A tryptophan on one of the target's helices marks this site, amid a largely nonpolar surface with an arginine and some exposed backbone nearby. The target is the twitching motility protein PilT from Spirochaetota, and the binder is a 64-residue minibinder. All structures and binding outcomes here come from a model, and none has been measured.

Target sequence: MNILLDTHIALWSLVDDSRLDKKARTMIEREDNRIFWSVASMWEVAIKHSLKPDRIPLSGAEFLHYCEQAGYECLPIRERHVMALESLPLIHADPFDRILVSQALAEAMVLLTHDTILSGYGEPVVVV

Starting binder: MSSQELMLMVFAIDFNALLPYADNPEELAERFFEAAERGDLEEAYRTHEELAERVKERARREAQ

In silico complex, binder last:
């Protein structure tokens, strides 16, 4: 299956953080799964690292580098992903989460997340 | 469009969706528009976060 990692799942996977649970590790490590990271997550890391480096300890450039080393596939942001936001329910206010949900829907991917609030978007979201 | 320009549009769509639910949003809207015009992604995000906080505060007050 095609799996889009949310930003925190991607960060935890790249640094082997213990907060990444066993189900998530199994899904990411299966050879028949294709693992994607979003350019939107790179921007989230870059912006939040610049604003609060203690909370996000990787730069955007480091995030990109580790994703490439892990063999995760890049999902670019496209205009159709952004336009689909206009029809996405406003369940919560996080714009990075919302663009990731929009991308997962548009590309028929599973969005893997730790955030239980995102389960309100339904089928593309798998909470771990 | 570049990924930076697309991210600014993401912030703009969500900022506009929040505006009706915030108290006194006009100063934040001016700051957001100015940041977006100059391509300042960090300030656009920061301004969005301030608006989202005003939305939460209003929602909490109205629930009382």
């Amino acid at each position: 299956m095609n799996i889009l990692l949310d930003t925190h799942i991607a960060l935890w996977s790249l640094v082997d953080d213990s907060r990444l649970d066993k189900k998530a590790r199994t899904m990411i490590e299966r050879e028949d799964n294709r693992i994607f990271w979003s350019v939107a997550s790179m921007w989230e890391v870059a912006i939040k690292h610049s604003l609060k480096p203690d909370r996000i300890p990787l730069s955007g450039a480091e995030f990109l580098h580790y994703c490439e080393q892990a063999g995760y596939e890049c999902l670019p942001i496209r205009e159709r992903h952004v336009m689909a936001l206009e029809s996405l329910p406003l369940i919560h206010a996080d714009p990075f989460d919302r663009i990731l949900v929009s991308q997962a829907l548009a590309e028929a991917m599973v969005l893997l997340t730790h955030d239980t609030i995102l389960s309100g978007y339904g089928e593309p979201v798998v909470v771990v | 469009m570049s990924s930076q320009e697309l991210m600014l549009m993401v912030f703009a769509i969500d900022f506009n969706a929040l505006l009706p639910y915030a108290d006194n949003p006009e100063e934040l809207a001016e700051r957001f528009f100015e940041a977006a015009e100059r391509g300042d992604l960090e300030e656009a995000y920061r301004t969005h976060e301030e608006l989202a906080e005003r939305v939460k505060e209003r929602a909490r007050r109205e629930a009382q």

The binder's first helix runs from the target's Trp43 toward its Arg98, while the third helix lies over target Ile47, Leu51 and Pro95. Each step applies one or more swaps to the parent sequence, meaning the best design so far, and is judged against it.

## Step 1: Positions 4 and 13

Gln4Trp with Ile13Tyr is predicted to weaken binding greatly. Binder Trp4 rests on target Trp43 just as the glutamine does, gaining no new partner. Tyr13 keeps the isoleucine's contacts with target Leu85 and Glu86 but leaves Val82. The rings may be too bulky here, though these small contact changes do not explain so large a drop.

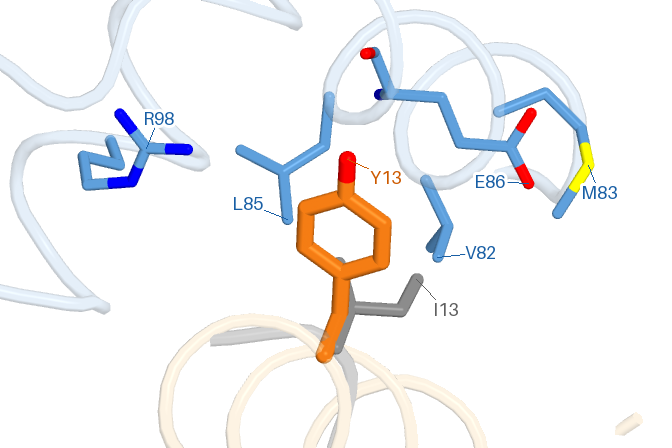
Ile13Tyr near target Val82, Leu85 and Glu86, with the old side chain gray, the new one orange and target residues blue. Each close-up shows one of several predicted models, with close polar atoms joined by dashes; the text counts only contacts that most of the models share.

## Step 2: Positions 7 and 42

With Met7Gln and Glu42Gln, predicted binding is sharply reduced, and the model cannot place the binder reliably. In the parent, Met7 lies against target Ala40, Trp43 and Phe96, while Glu42 touches target Ile47 and hydrogen-bonds to Ser50. A polar amide probably suits methionine's greasy surroundings poorly, but neither swap is tested alone.

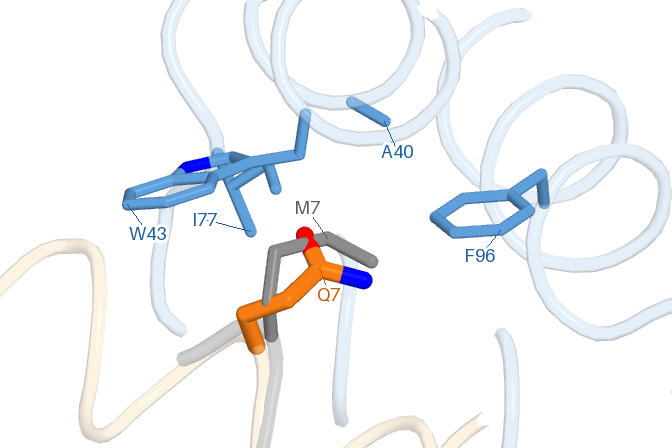
Met7Gln beside target Ala40, Trp43, Ile77 and Phe96.

## Step 3: Position 48

His48Tyr is favored by the calculation. Like the histidine, the tyrosine hydrogen-bonds to the backbone of target Ala93 and sits against Pro95, and it now packs against Ala93 too. The larger ring plausibly covers more of this loop without giving up the polar contact. Tyr48 enters the parent sequence.

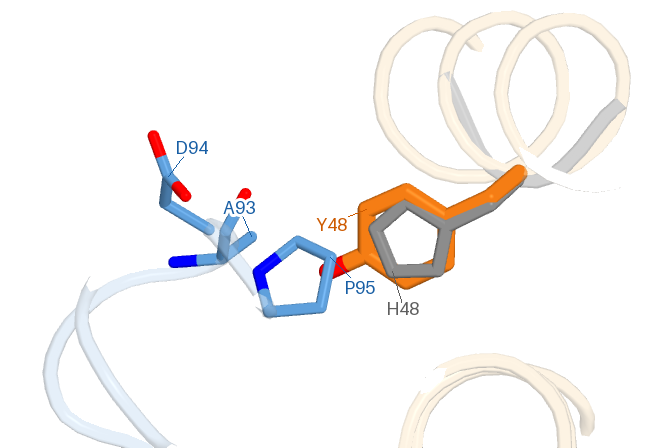
His48Tyr next to target Ala93, Asp94 and Pro95.

## Step 4: Positions 11, 17, 41 and 48

Together, Phe11Ile, Ala17Ser, Leu41Phe and Tyr48Leu are strongly disfavored, leaving no dependable bound structure. The parent's Phe11 spans target Ile47, Pro95 and Phe96, its Leu41 meets target Trp43 and Ile47, and its Ala17 only grazes target Leu90. Leucine at 48 cannot supply tyrosine's hydrogen bond, and removing two interface rings at once may be costly.

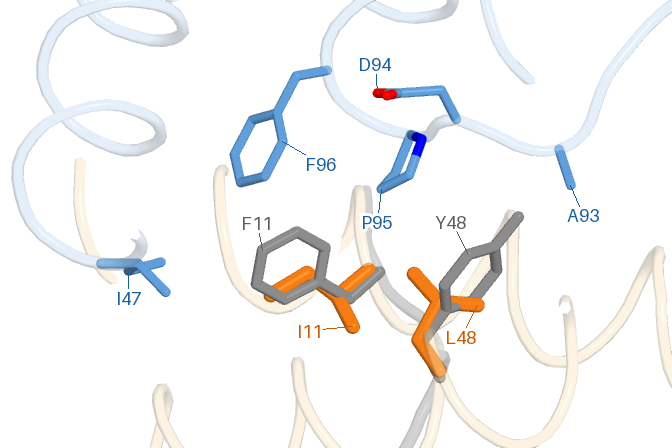
Tyr48Leu and Phe11Ile with target Ile47, Ala93, Pro95 and Phe96.

## Step 5: Positions 17 and 21

Predicted binding is improved by Ala17Gln and Tyr21Arg. Glutamine reaches beyond alanine's faint contact with target Leu90 and hydrogen-bonds to the backbone of target Leu85. Arg21 brushes that same Leu90, whereas the tyrosine has no stable partner. Binder Glu42 slips off target Ile47. The new hydrogen bond is the likeliest source of the gain, and both swaps are carried forward.

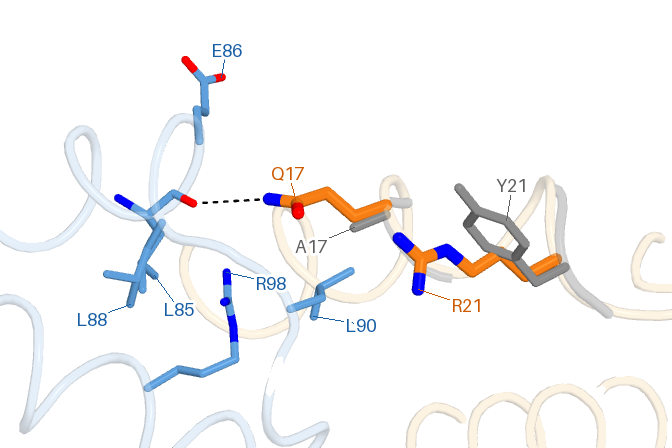
Ala17Gln and Tyr21Arg near target Leu85, Glu86, Leu90 and Arg98.

## Step 6: Positions 3, 17 and 42

Ser3Tyr, Gln17Ile and Glu42Ile leave predicted binding essentially unchanged. Each trades a hydrogen bond for packing: on the target, Tyr3 moves from Trp43 to Val39 and Pro76, Ile17 from the Leu85 backbone to Leu90, and Ile42 from Ser50 to Leu51. Binder Leu6 and Tyr48 also lose a little contact. Gains and losses may cancel, and the parent sequence stays.

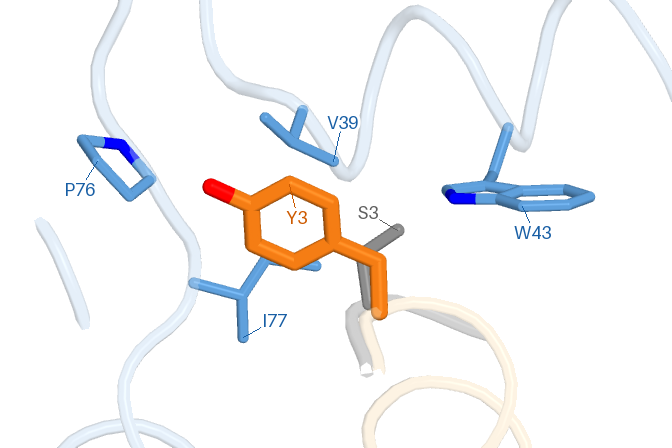
Ser3Tyr among target Val39, Trp43, Pro76 and Ile77.

## Step 7: Positions 17, 18, 21 and 45

Gln17Glu, Leu18Trp, Arg21Met and Tyr45Arg are predicted to weaken binding severely, and the binder's placement becomes uncertain. The parent's Tyr45 covers target Ile47, Lys48, Leu51, Pro95 and Phe96, an unpromising home for another positive charge. Charged glutamate also lacks the amide donor that glutamine offers the target backbone. The old residues at 18 and 21 merely skim target Leu90.

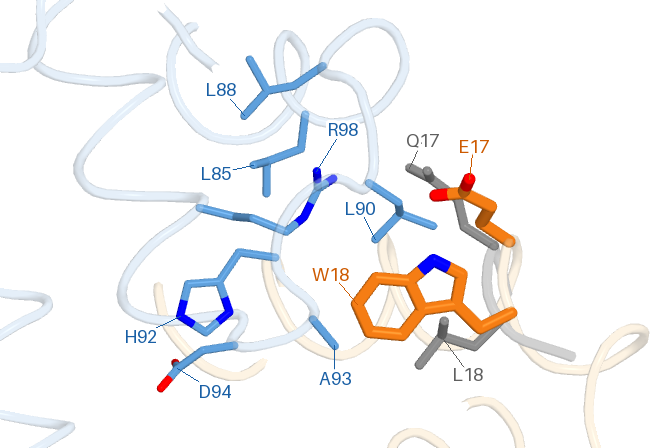
Gln17Glu and Leu18Trp, laid onto the earlier design's pose, near target Leu85, Leu90, Ala93 and Arg98.

## Step 8: Positions 1, 6, 7 and 21

The calculation heavily disfavors Met1Arg, Leu6Phe, Met7Ala and Arg21Lys. Ala7 retains target Trp43 but no longer reaches Ala40, Ile77 or Phe96, which probably leaves a hollow. Position 1 loses its backbone hydrogen bond to target Glu79, while Phe6 and Lys21 keep their predecessors' partners. Binder Ser3 shifts its hydrogen bond to target Ile77, and binder Val10 and Phe11 shed some packing.

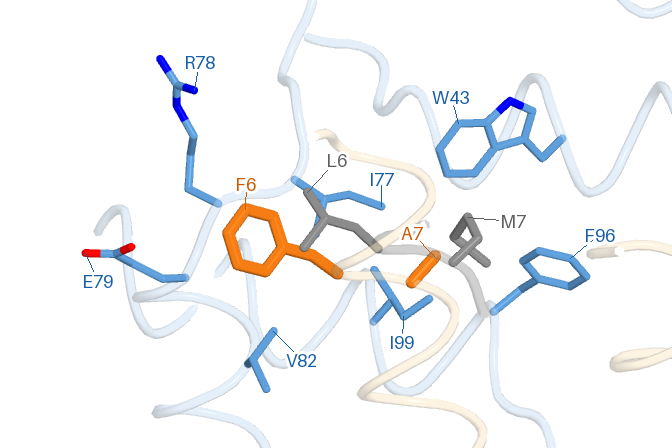
Leu6Phe and Met7Ala with target Trp43, Ile77, Val82 and Phe96.

## Step 9: Positions 1, 6, 10 and 42

Met1Gln, Leu6Ile, Val10Leu and Glu42Lys greatly reduce predicted binding. Leu6 lies along target Ile77, Arg78, Glu79 and Val82, but isoleucine, which branches closer to the backbone, reaches only Ile77. The larger Leu10 gains target Ile77 and loses Pro95. Gln1 drops the bond to target Glu79, while Lys42 keeps the one to target Ser50. Small packing gains elsewhere apparently do not compensate.

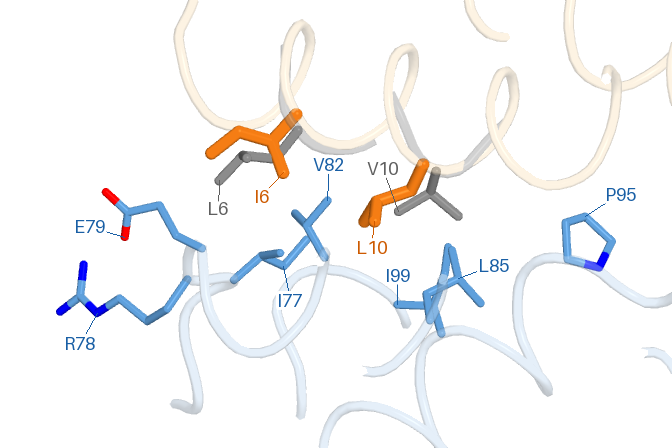
Val10Leu and Leu6Ile beside target Ile77, Val82, Leu85 and Ile99.

## Step 10: Positions 21, 41 and 45

Predicted binding falls steeply with Arg21Val, Leu41Ser and Tyr45Phe. Serine is small and polar, and hardly reaches target Trp43 and Ile47, both of which leucine covers. Phe45 keeps most of tyrosine's partners but loses target Leu51, and Val21 gives up a marginal contact with target Leu90. Thinner packing from the binder's third helix is a reasonable explanation.

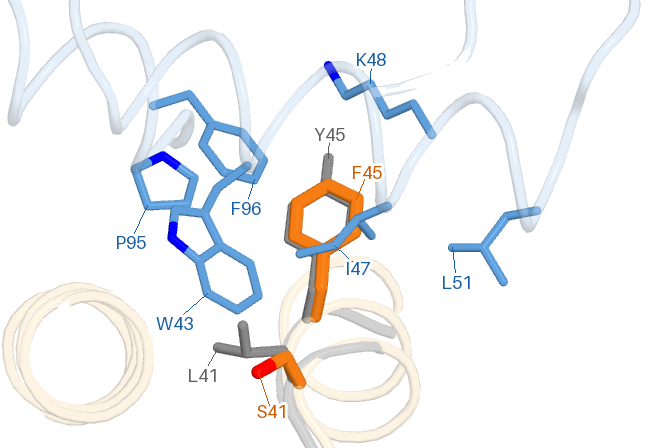
Tyr45Phe and Leu41Ser against target Trp43, Ile47, Leu51 and Phe96.

## Step 11: Positions 6, 21, 42 and 48

Leu6Ile, Arg21Pro, Glu42Asp and Tyr48Gln are strongly disfavored, and no trustworthy complex emerges. Glutamine removes the ring that lies on target Ala93 and Pro95, and aspartate shortens the side chain that reaches target Ser50. Proline may disturb the binder's first helix, and Ile6 packs less widely than leucine in step 9. The individual effects cannot be separated.

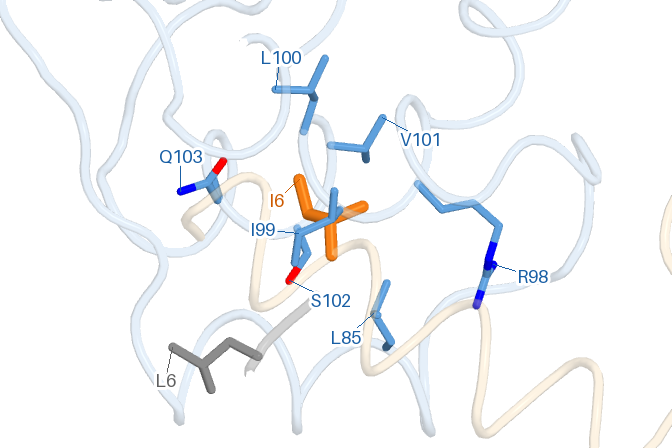
Leu6Ile, laid onto the earlier design's pose, with target residues including Leu85, Arg98 and Ile99.

## Step 12: Positions 11 and 42

Phe11Lys with Glu42Asp is predicted to weaken binding drastically, again without a settled binding mode. In the parent, Phe11 nestles among target Ile47, Pro95 and Phe96, none of which can balance a lysine's charge. Burying that charge seems the larger problem, although the shorter Asp42 may also miss target Ser50.

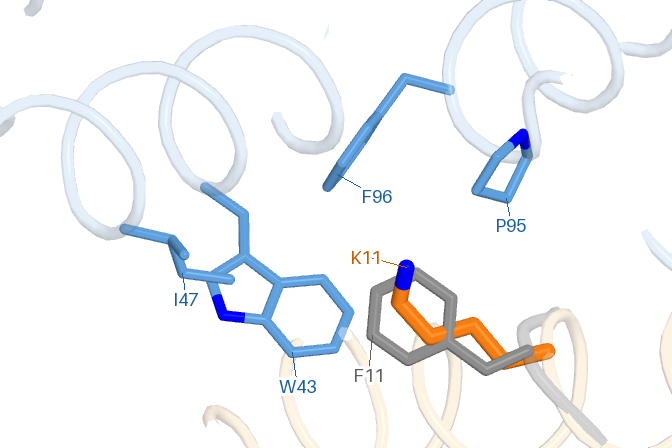
Phe11Lys among target Trp43, Ile47, Pro95 and Phe96.

## Step 13: Positions 3, 14 and 46

With Ser3Thr, Asp14Glu and Arg46Glu, predicted binding is reduced. Thr3 exchanges the hydrogen bond to target Trp43 for contact with Val39. Glu14 preserves the salt bridge to target Arg98, and Glu46 still touches target Leu51. Binder Gln17 gains a hydrogen bond to that arginine, while binder Val10 and Ile13 lose some packing. No single change clearly accounts for the decline.

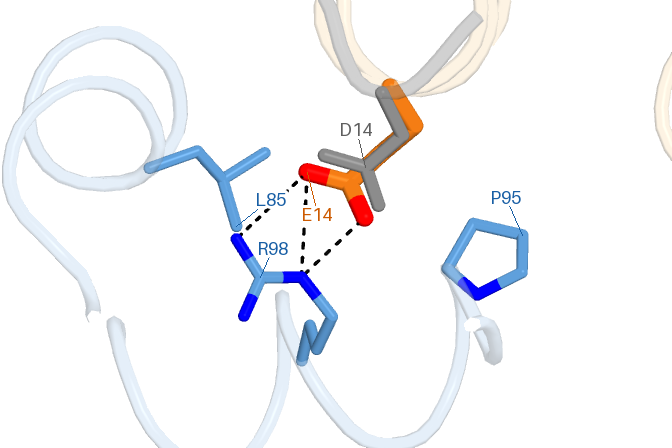
Asp14Glu beside target Leu85, Pro95 and Arg98.

## Step 14: Positions 6 and 45

The pair Leu6Phe and Tyr45Gln is heavily disfavored, and the model finds no convincing placement. Glutamine probably cannot replace tyrosine's broad face over target Ile47, Leu51, Pro95 and Phe96. Phe6 keeps leucine's partners in step 8, but that design also fares badly, so the ring may share the blame.

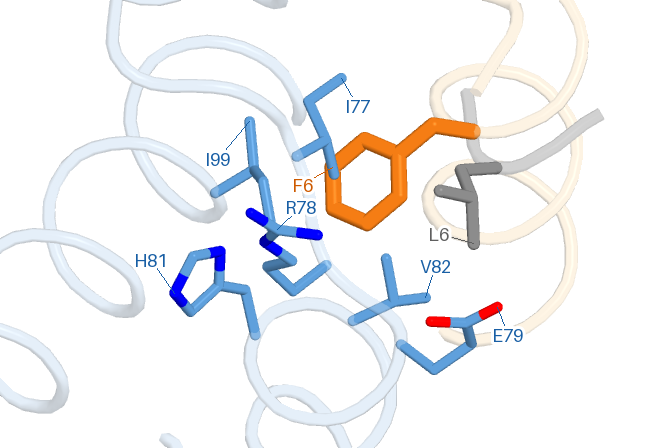
Leu6Phe, laid onto the earlier design's pose, near target Ile77, Arg78, Glu79 and Val82.

## Step 15: Positions 3, 9 and 14

Ser3Gln, Met9Glu and Asp14Asn are predicted to strengthen binding. Gln3 gives up serine's bond to target Trp43, but packs against Val39, Pro76 and Ile77 and hydrogen-bonds to the Ile77 backbone. Glu9 has less contact with target Val82 than methionine does. Asn14 replaces the salt bridge to target Arg98 with a hydrogen bond, and binder Gln17 now bonds to that arginine too.

Glutamine's mix of packing and polar contact may drive the gain, and the salt bridge appears dispensable. All three swaps join the parent sequence.

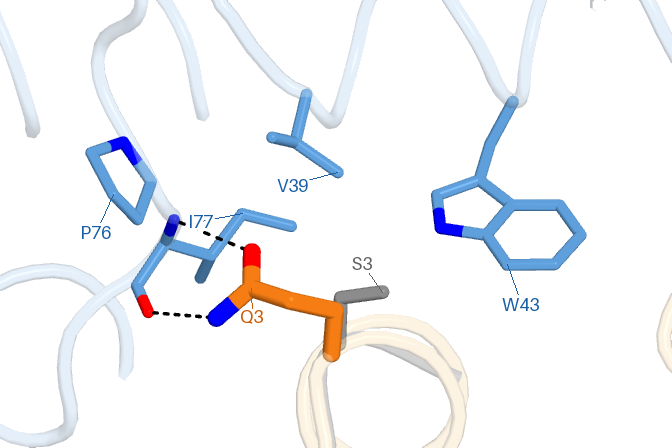
Ser3Gln with target Val39, Trp43, Pro76 and Ile77.

## Step 16: Positions 3, 6, 41 and 45

Predicted binding is much reduced by Gln3Leu, Leu6Ile, Leu41Phe and Tyr45His. Leu3 touches target Val39 and Trp43 but cannot make the backbone hydrogen bond, and Ile6 again retreats to target Ile77 alone. His45 only brushes target Ile47 and Phe96, a remnant of tyrosine's footprint, while Phe41 keeps leucine's partners. Both binder helices lose contact, which probably explains the size of the drop.

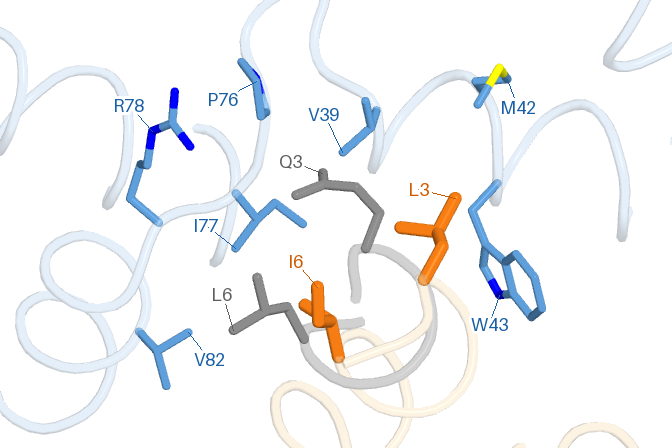
Gln3Leu and Leu6Ile near target Val39, Trp43, Ile77 and Val82.

## Step 17: Positions 4, 13, 42 and 52

The calculation favors Gln4Lys, Ile13Val, Glu42Leu and Ala52Met. Leu42 trades the hydrogen bond to target Ser50 for packing on Ile47 and Leu51. Met52 reaches target Ala93 and Pro95, where alanine makes no lasting contact. Lys4 stays on target Trp43, and the smaller Val13 keeps target Leu85 while releasing Val82 and Glu86. Wider nonpolar coverage by the third helix is the likely benefit, and all four swaps are retained.

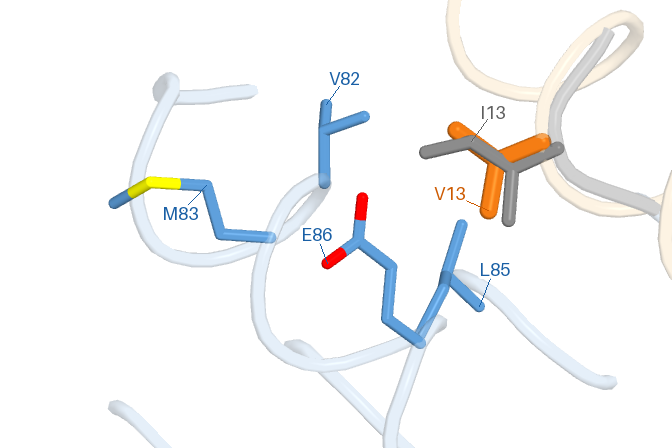
Ile13Val beside target Val82, Met83, Leu85 and Glu86.

## Step 18: Positions 4, 11, 41 and 52

Lys4Pro, Phe11Tyr, Leu41Phe and Met52Ala are predicted to weaken binding greatly. Ala52 forfeits the contacts with target Ala93 and Pro95. Otherwise little is visibly lost: Pro4 stays on target Trp43, Tyr11 keeps phenylalanine's partners, and Phe41 adds target Ile47. A buried hydroxyl or a proline in the helix could carry costs that the contacts do not show.

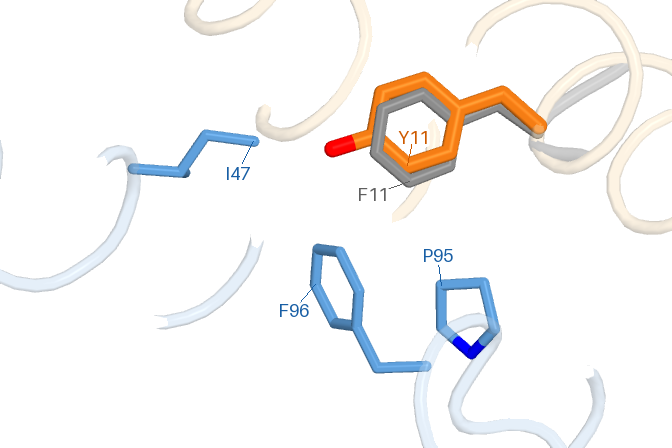
Phe11Tyr against target Ile47, Pro95 and Phe96.

## What the predictions favor

The best design comes from step 17 and carries the swaps of steps 3, 5, 15 and 17. Its predicted binding is far stronger than the starting binder's, and its interface is modelled with confidence.

Final binder: MSQKELMLEVFAVNFNQLLPRADNPEELAERFFEAAERGDLLEAYRTYEELMERVKERARREAQ

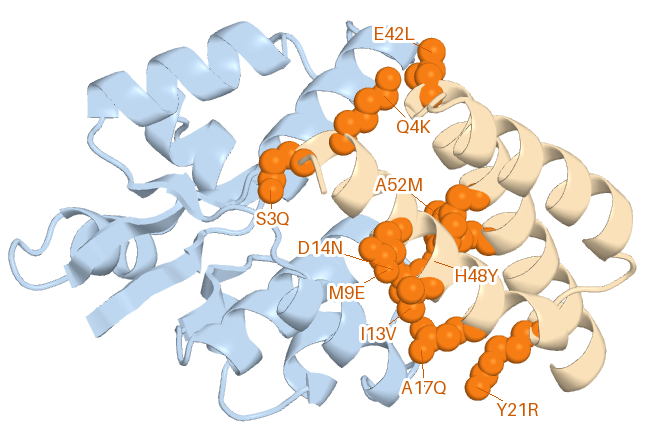
The whole final complex, with the target pale blue, the binder pale orange and side chains that differ from the start as orange spheres.

The predictions favor thorough nonpolar coverage of the target's Trp43, Ile47, Pro95 and Phe96. The binder supplies it with a long methionine at 7, phenylalanine at 11, leucine at 41 and tyrosine at 45. Leu6 and a compact Val10 extend the packing toward target Ile77, Leu85 and Ile99, while Leu42 and Met52 widen it at target Leu51 and Ala93.

Around this core, the favored designs use neutral side chains that both pack and hydrogen-bond. Binder Gln3, Gln17 and Tyr48 reach the target backbone at Ile77, Leu85 and Ala93 respectively, and binder Asn14 and Gln17 engage target Arg98 without a salt bridge. Only His48Tyr is tested alone, so the other preferences are inferred from combinations.

The calculations argue against charged, more polar or smaller residues at binder positions 7, 11, 41 and 45. Even conservative swaps such as Leu6Ile, Leu6Phe, Leu41Phe, Phe11Tyr and Tyr45Phe appear only in strongly disfavored designs. The predicted gains come from leaving that core intact and extending contact at its edges.